A site made largely of beta strands poses two chemical problems at once. A binder has to meet exposed backbone groups with well-aligned hydrogen bonds, and it has to fit its side chains among the aliphatic, aromatic and charged groups around them. Here the site belonged to a jacalin-type lectin domain-containing protein from Fagaceae, and the binder was a 92-residue minibinder.

Target sequence: MEEFLTVGLWGGEGGDRWSFVENNGGIIGMEIVHGSGIDSISFKCGDEYGVLQHSRKVGGTGGTKTDKIKLEVSKEFLVCIAGFCGPVKGSNSFKALRCITFYKNKAKYGPYGVEIGHAFTSSVASGKVVGFHGRSGVYLDAIGVHMEYF

Starting binder: MIRVELVIPFPEIKSLKDGQELELRVEDDDGVELVIKVRKDGDKITLNFQYSADGETQTSTVTLKKKKDKPIVLKQVAEINGKKFEVEVVIR

A model of the two together, with the target as the first chain:
Amino acid sequence: MEEFLTVGLWGGEGGDRWSFVENNGGIIGMEIVHGSGIDSISFKCGDEYGVLQHSRKVGGTGGTKTDKIKLEVSKEFLVCIAGFCGPVKGSNSFKALRCITFYKNKAKYGPYGVEIGHAFTSSVASGKVVGFHGRSGVYLDAIGVHMEYF
Amino acid sequence: MIRVELVIPFPEIKSLKDGQELELRVEDDDGVELVIKVRKDGDKITLNFQYSADGETQTSTVTLKKKKDKPIVLKQVAEINGKKFEVEVVIR
């Protein structure tokens, strides 16, 4: 039996709850749409050979920049996320995820979005990200991780 | 900066009844505060981290089930308005 940890959330309380876990770290890529915050993330989920099987999008349809991340199956996995969360345009009380960085061992993808608000880092001394959870609507309101502890 | 290293004996967590919590609170002279609360619901352990500075608060939650005898090491880093928190919790 694997030991799982669920860590989070970072962001705000708007939007609707979502959660998923991909077996064997089957996240093979991500497409991040962002601007003044994180508008959406499309998680690319593949099989053991790295062949794309499905995509899962969280968030909305806005944003001005698109960045793509590819993870080499069986050789690369995420170990933590870091970012910023805080108020967004139009409300000093409406918080959301403003910025996210994805970490591999000694390498990173990001930052994406804007580094405004409260900084956070998820970390577990020995583990890998096997899924994500959060809240989303017009934006990616909040995010956290599901971890497999080694 | 608040830097906390906390070791929690797993038997102490196992002895918690529903509704009981273990709590650690650390505060400096400037009102920078960390509160860690630990509770159990069946075999699920929940740790809640509350980081506060300058009247602002950030929280995160870790939920887990401890199945192996080896220690679980949790590390979190947070920052509010330039005030940093480095937290390590070991469950053994």
């Amino acid at each position: 039996m694997e030991e799982f940890l669920t860590v989070g959330l970072w962001g705000g309380e708007g939007g609707d709850r979502w959660s998923f876990v991909e077996n064997n770290g089957g996240i093979i890529g991500m497409e991040i749409v962002h601007g003044s915050g994180i508008d959406s993330i499309s998680f690319k989920c593949g099989d053991e050979y790295g062949v794309l099987q499905h995509s899962r999008k969280v968030g909305g349809t806005g944003g001005t920049k698109t960045d793509k991340i590819k993870l080499e199956v069986s050789k690369e996995f995420l170990v933590c996320i870091a970012g910023f969360c805080g108020p967004v345009k139009g409300s000093n009380s409406f918080k959301a995820l403003r910025c996210i960085t994805f970490y591999k061992n000694k390498a990173k993808y990001g930052p994406y979005g804007v580094e405004i608000g409260h900084a956070f880092t998820s970390s577990v001394a020995s583990g890998k990200v096997v899924g994500f959870h959060g809240r989303s609507g017009v934006y990616l309101d909040a995010i956290g991780v599901h971890m497999e502890y080694f | 900066m608040i830097r906390v290293e906390l070791v929690i004996p797993f038997p102490e967590i196992k002895s918690l009844k529903d509704g009981q919590e273990l709590e650690l609170r650390v505060e400096d002279d400037d009102g920078v505060e960390l509160v860690i609360k630990v509770r159990k619901d069946g075999d699920k352990i929940t740790l809640n981290f509350q980081y506060s500075a300058d009247g602002e608060t950030q929280t995160s939650t870790v939920t887990l089930k401890k199945k192996k005898d080896k220690p679980i090491v949790l590390k979190q880093v947070a920052e509010i308005n330039g005030k940093k928190f480095e937290v390590e919790v070991v469950i053994r």

All structures and binding effects described here, however believable, were computed rather than measured.

In the starting model, binder strand 5 paired with the target's backbone at Thr6 and Gly8, while strand 6 paired with Ala119, Thr121 and Ser123. The lysine-rich loop between them reached target Glu3, Tyr149 and Phe150. Each mutant was made from the running best, initially this design, and compared with it.

I72V shortened a strand 6 side chain that rested against target Tyr149. The mutant was inferior by the score and was dropped. Val72 still met the tyrosine, but binder Lys75 lost its backbone pairing with target Ser123. The extra carbon of isoleucine may have helped seat the strand.

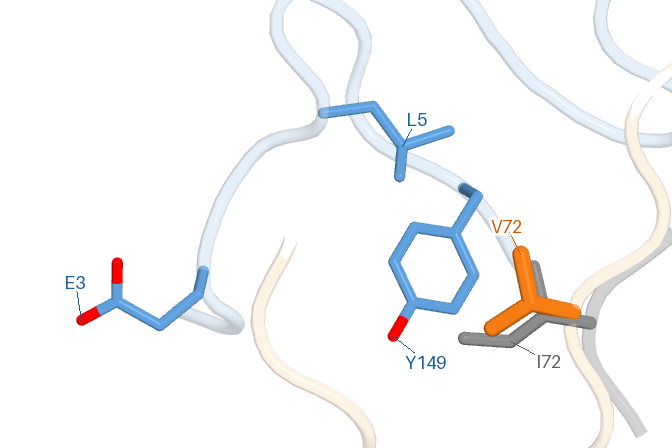
I72V with target Glu3, Leu5 and Tyr149, showing the old side chain in gray, the new one in orange and target residues in blue. These views use one predicted model apiece and draw its polar contacts as dashes; only those that persist from model to model count as bonds in the text.

V62I added a carbon on strand 5, where valine lay against target Val7. This edit was expected to hurt, so valine stayed. Ile62 reached target Val124 as well as Val7, yet hydrogen bonds from the binder's backbone to target Thr121, Ser123 and Tyr149 disappeared. The added bulk probably bought local packing at the expense of alignment elsewhere.

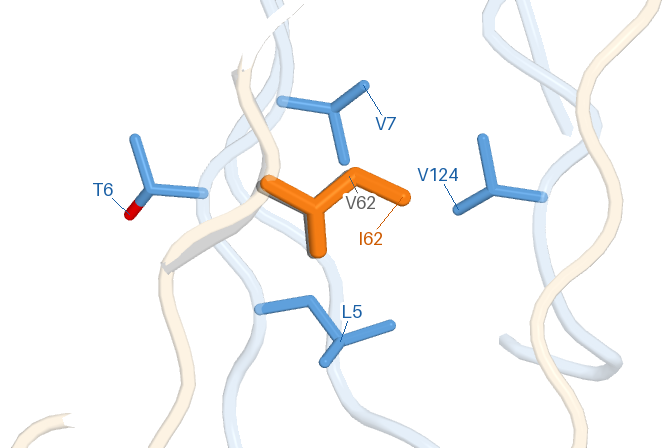
V62I with target Leu5, Thr6, Val7 and Val124.

K66F put an aromatic ring in the loop, replacing a lysine that only grazed target Glu3. By the score it was far inferior, and it was discarded. The binder could not be placed reliably on the target, leaving no contacts to explain the result.

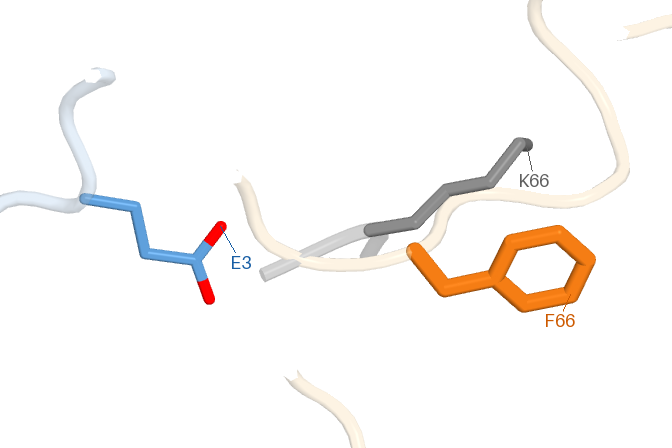
K66F with target Glu3.

E79I replaced a strand 6 glutamate whose backbone paired with target Ala119. It proved superior by the score and became the running best. Ile79 preserved that hydrogen bond and also packed against the alanine. Isoleucine branches at its beta carbon, which suits a strand, and it was plausibly a better neighbor for a methyl group than a carboxylate had been.

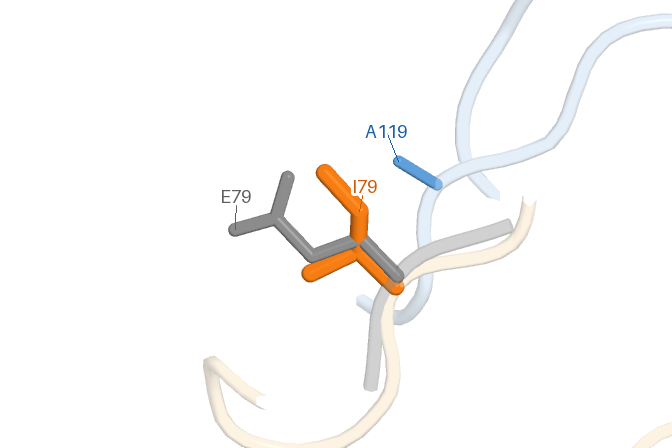
E79I with target Ala119.

E56R/S60L changed two strand 5 residues: Glu56, which lay against target His118 and hydrogen-bonded to it, and Ser60, which contacted target Trp10. The pair was expected to hurt greatly and was set aside. Leu60 touched target Gly8 and Trp10, but Arg56 found no lasting partner, and strand 6 lost its pairing with target Ala119 and Thr121. Either the charge reversal or crowding by leucine could have been responsible.

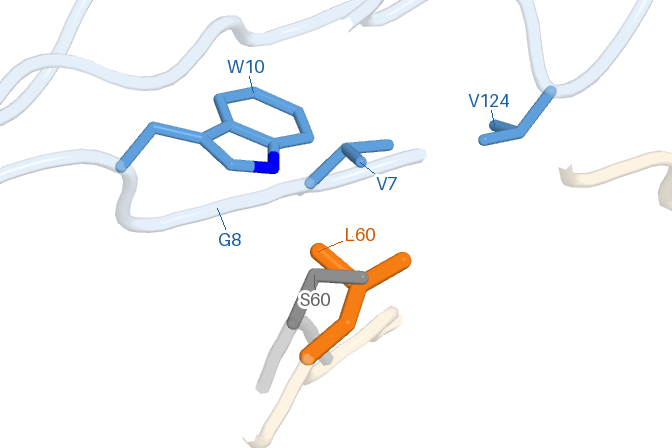
The S60L edit with target Val7, Gly8, Trp10 and Val124.

Q58T put a shorter polar residue on strand 5, where glutamine leaned on target Trp10. The mutant was about level by the score, leaving the running best unchanged. Thr58 kept the tryptophan contact and hydrogen-bonded to target His118. Elsewhere some packing was added, while binder Val73 lost its hydrogen bond to target Tyr149, so gains and losses may have cancelled.

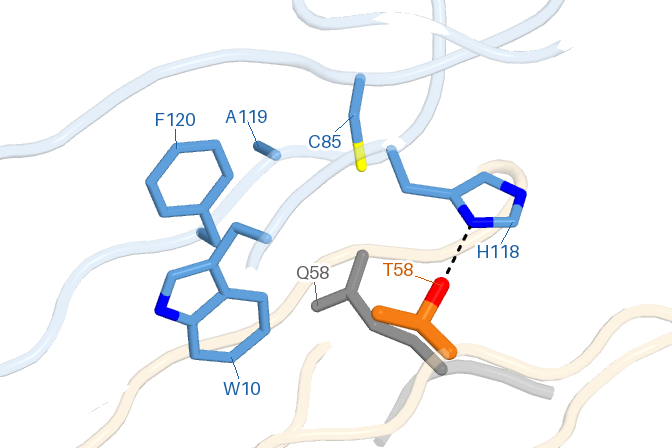
Q58T with target Trp10, Cys85, His118, Ala119 and Phe120.

K66F came up again, now alongside Ile79, removing the lysine that brushed target Glu3. It was far inferior by the score here too, and Lys66 stayed. Phe66 made no persistent contact, binder Lys67 and Lys68 lost their backbone hydrogen bonds to Glu3, and binder Glu56 no longer packed against target His118. A residue with little contact of its own can evidently matter, perhaps by shaping the loop that positions its neighbors.

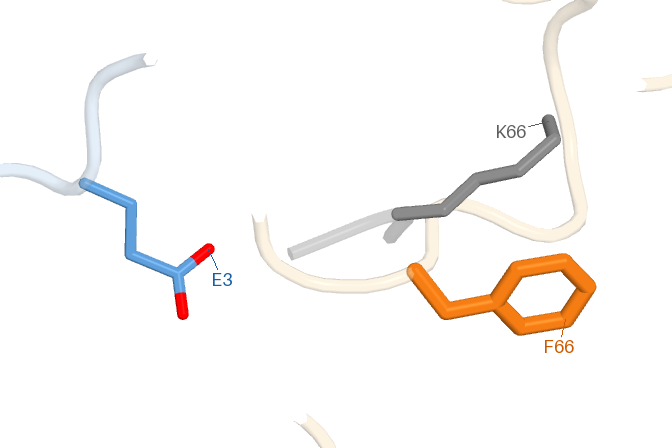
K66F, in the design carrying Ile79, with target Glu3.

A78P placed proline in strand 6, at an alanine that made only glancing contact with target Ala119. The edit was expected to hurt and was not kept. Pro78 merely skimmed target Ala119, Phe120 and Thr121, and the adjacent binder Val77 lost its pairing with Thr121. Proline lacks an amide hydrogen and restricts backbone rotation, so it likely distorted the strand.

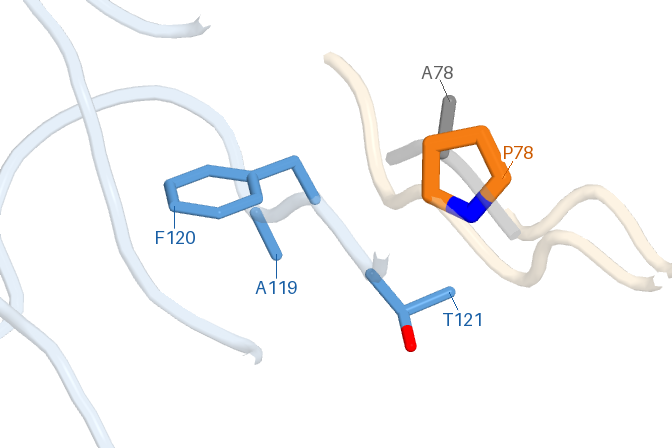
A78P with target Ala119, Phe120 and Thr121.

K68L replaced a loop lysine that lay along target Glu3 and hydrogen-bonded to it through its backbone. The score put this mutant far below the running best, which stood. Leu68 had no stable hold on the target, and binder Lys67 also lost its bond to Glu3, although Lys66 now reached target Tyr149. Removing a positive charge beside the glutamate may have let the loop shift.

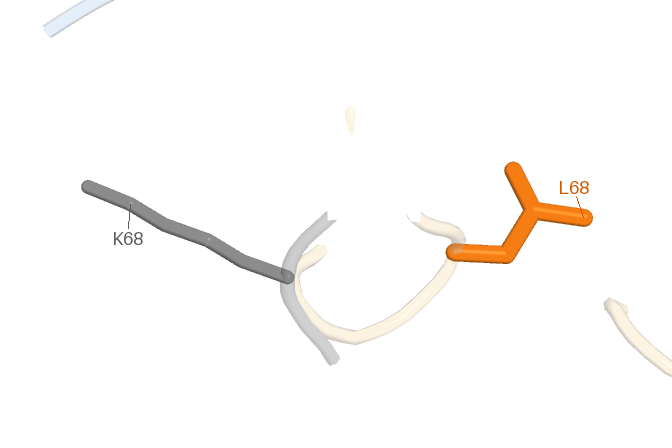
K68L, with the old binder laid onto the new pose and no target residue within drawing range.

K66R/K67R conserved charge at two loop positions, where Lys66 lightly touched target Glu3 and the backbone of Lys67 bonded to it. Together the edits were expected to hurt badly, and neither was retained. Arg66 remained at the fringe of Glu3, while Arg67 settled against target Tyr149. Hydrogen bonds from binder Lys68 to target Glu3 and from binder Lys70 to target Phe150 vanished. Positive charge alone seemed insufficient, possibly because the broad guanidinium groups favored another loop arrangement.

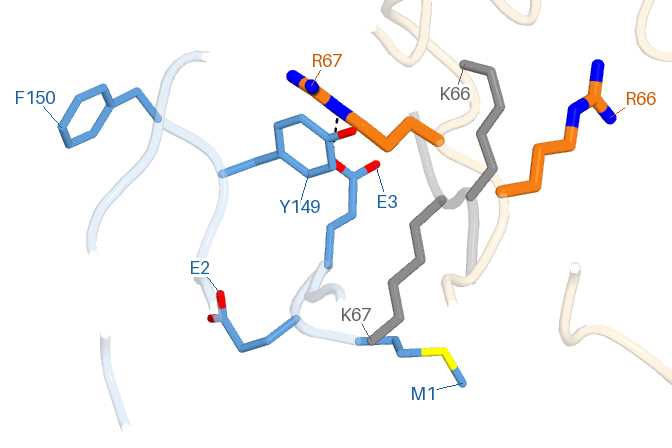
K66R/K67R with target Met1, Glu2, Glu3, Tyr149 and Phe150.

Q58D substituted a short acid for the glutamine that rested on target Trp10. This mutant was superior by the score, and Asp58 joined Ile79 in the running best. The aspartate formed a salt bridge with target Lys95 and both hydrogen-bonded to and packed against target His118. Trp10 gained packing from binder Tyr51 and a hydrogen bond from binder Ser60. Since threonine had also bonded to His118 without a net benefit, the charge pairing was the likeliest source of the gain.

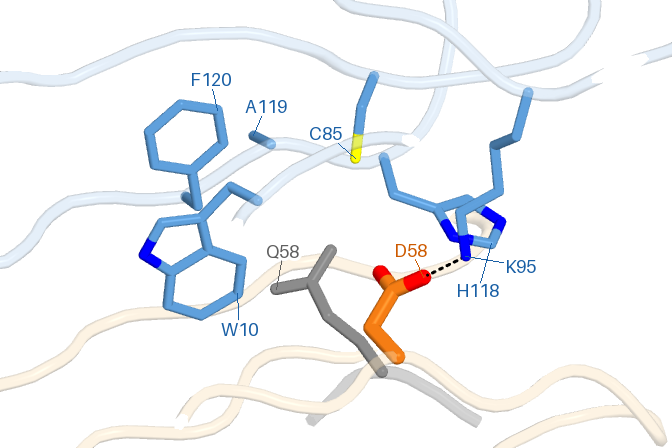
Q58D with target Trp10, Cys85, Lys95, His118, Ala119 and Phe120.

Q76R/V77R introduced adjacent arginines into strand 6, where Gln76 contacted target Ser122 and Val77 paired with the backbone of target Thr121. The result was far inferior by the score and was discarded. No trustworthy bound arrangement emerged. Two long, charged side chains might have unsettled the strand, but neither edit could be blamed individually.

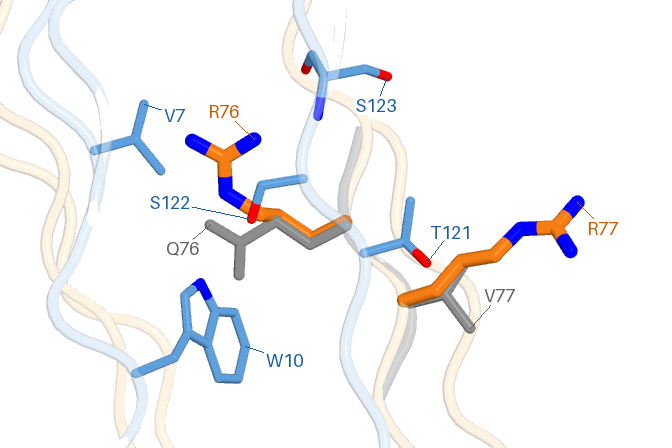
Q76R/V77R laid onto the earlier design's pose, with target Val7, Trp10, Thr121, Ser122 and Ser123.

D58A trimmed to a methyl group the aspartate that engaged target Lys95 and His118. It was expected to hurt, and Asp58 remained. Ala58 scarcely reached the histidine, the salt bridge was gone, and binder Ser60 lost its hydrogen bond to target Trp10. New packing along strand 6 apparently could not compensate for the missing carboxylate.

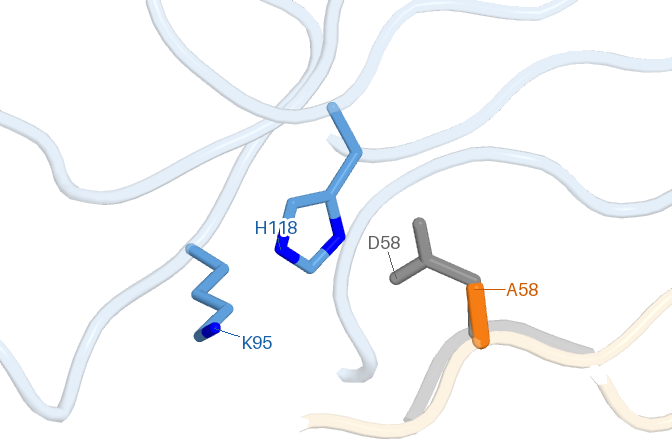
D58A with target Lys95 and His118.

D58N exchanged that same partner of target Lys95 and His118 for a neutral amide of similar shape. By the score the mutant was far inferior, so it too was dropped. Asn58 made only faint contact with target Cys85 and His118. This supported the inference that charge mattered, though the contacts did not explain why asparagine fared worse than alanine.

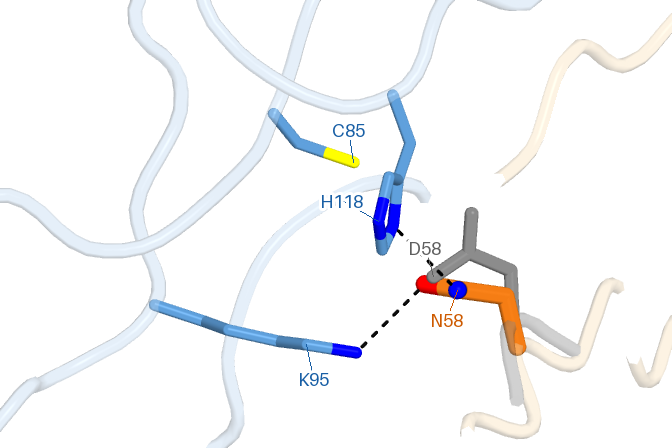
D58N with target Cys85, Lys95 and His118.

L64F/K75F placed a phenylalanine on each pairing strand, where Leu64 had packed against target Leu5 and Lys75 had bonded to the backbone of target Ser123. The combination was expected to help and became the running best. Both interactions survived, and Phe75 also lay against target Ala125. Binder Ser60, Thr61 and Lys68 gained hydrogen bonds to target Leu9, Gly8 and Tyr149, respectively. Larger nonpolar surfaces may have filled the interface more snugly, but neither edit was tried alone.

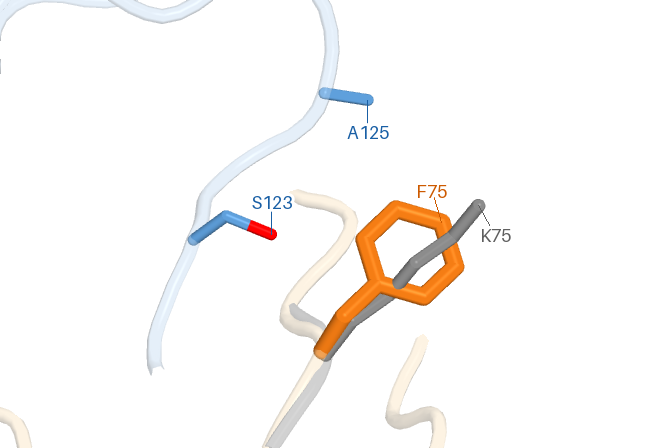
The K75F edit with target Ser123 and Ala125.

The best design overall carried Q58D/L64F/K75F/E79I. It was far superior to the start by the score, and its interface was predicted with confidence.

Final binder: MIRVELVIPFPEIKSLKDGQELELRVEDDDGVELVIKVRKDGDKITLNFQYSADGETDTSTVTFKKKKDKPIVLFQVAIINGKKFEVEVVIR

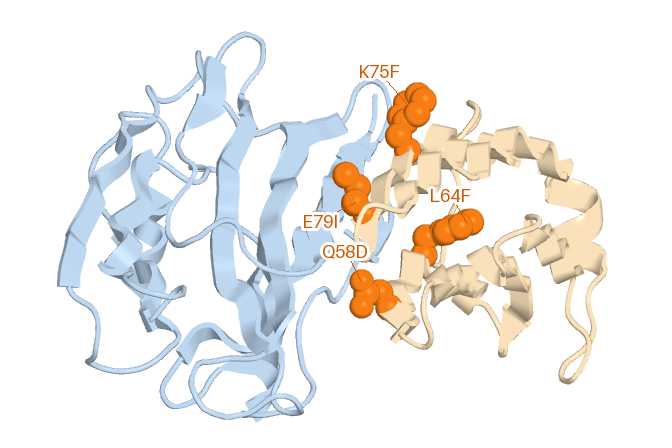
The whole final complex, with the target in pale blue, the binder in pale orange and side chains that differ from the start as orange spheres.

Taken together, the predictions favored a binder built on backbone pairing, with positions 61 and 63 meeting target Gly8 and Thr6, and positions 73, 75, 77 and 79 running from target Ala125 to Ala119. They preferred nonpolar side chains of suitable size along these strands: valine at 62, isoleucine at 72 and 79, and phenylalanines at 64 and 75, judged as a pair. Near target Lys95, His118 and Trp10 they favored aspartate at 58, accompanied by binder Glu56 and Ser60. Beside target Glu3 they favored the original lysines at 66 to 68. They argued against neutralizing Asp58, putting hydrophobic residues or paired arginines in that stretch of loop, and placing proline or adjacent arginines in strand 6.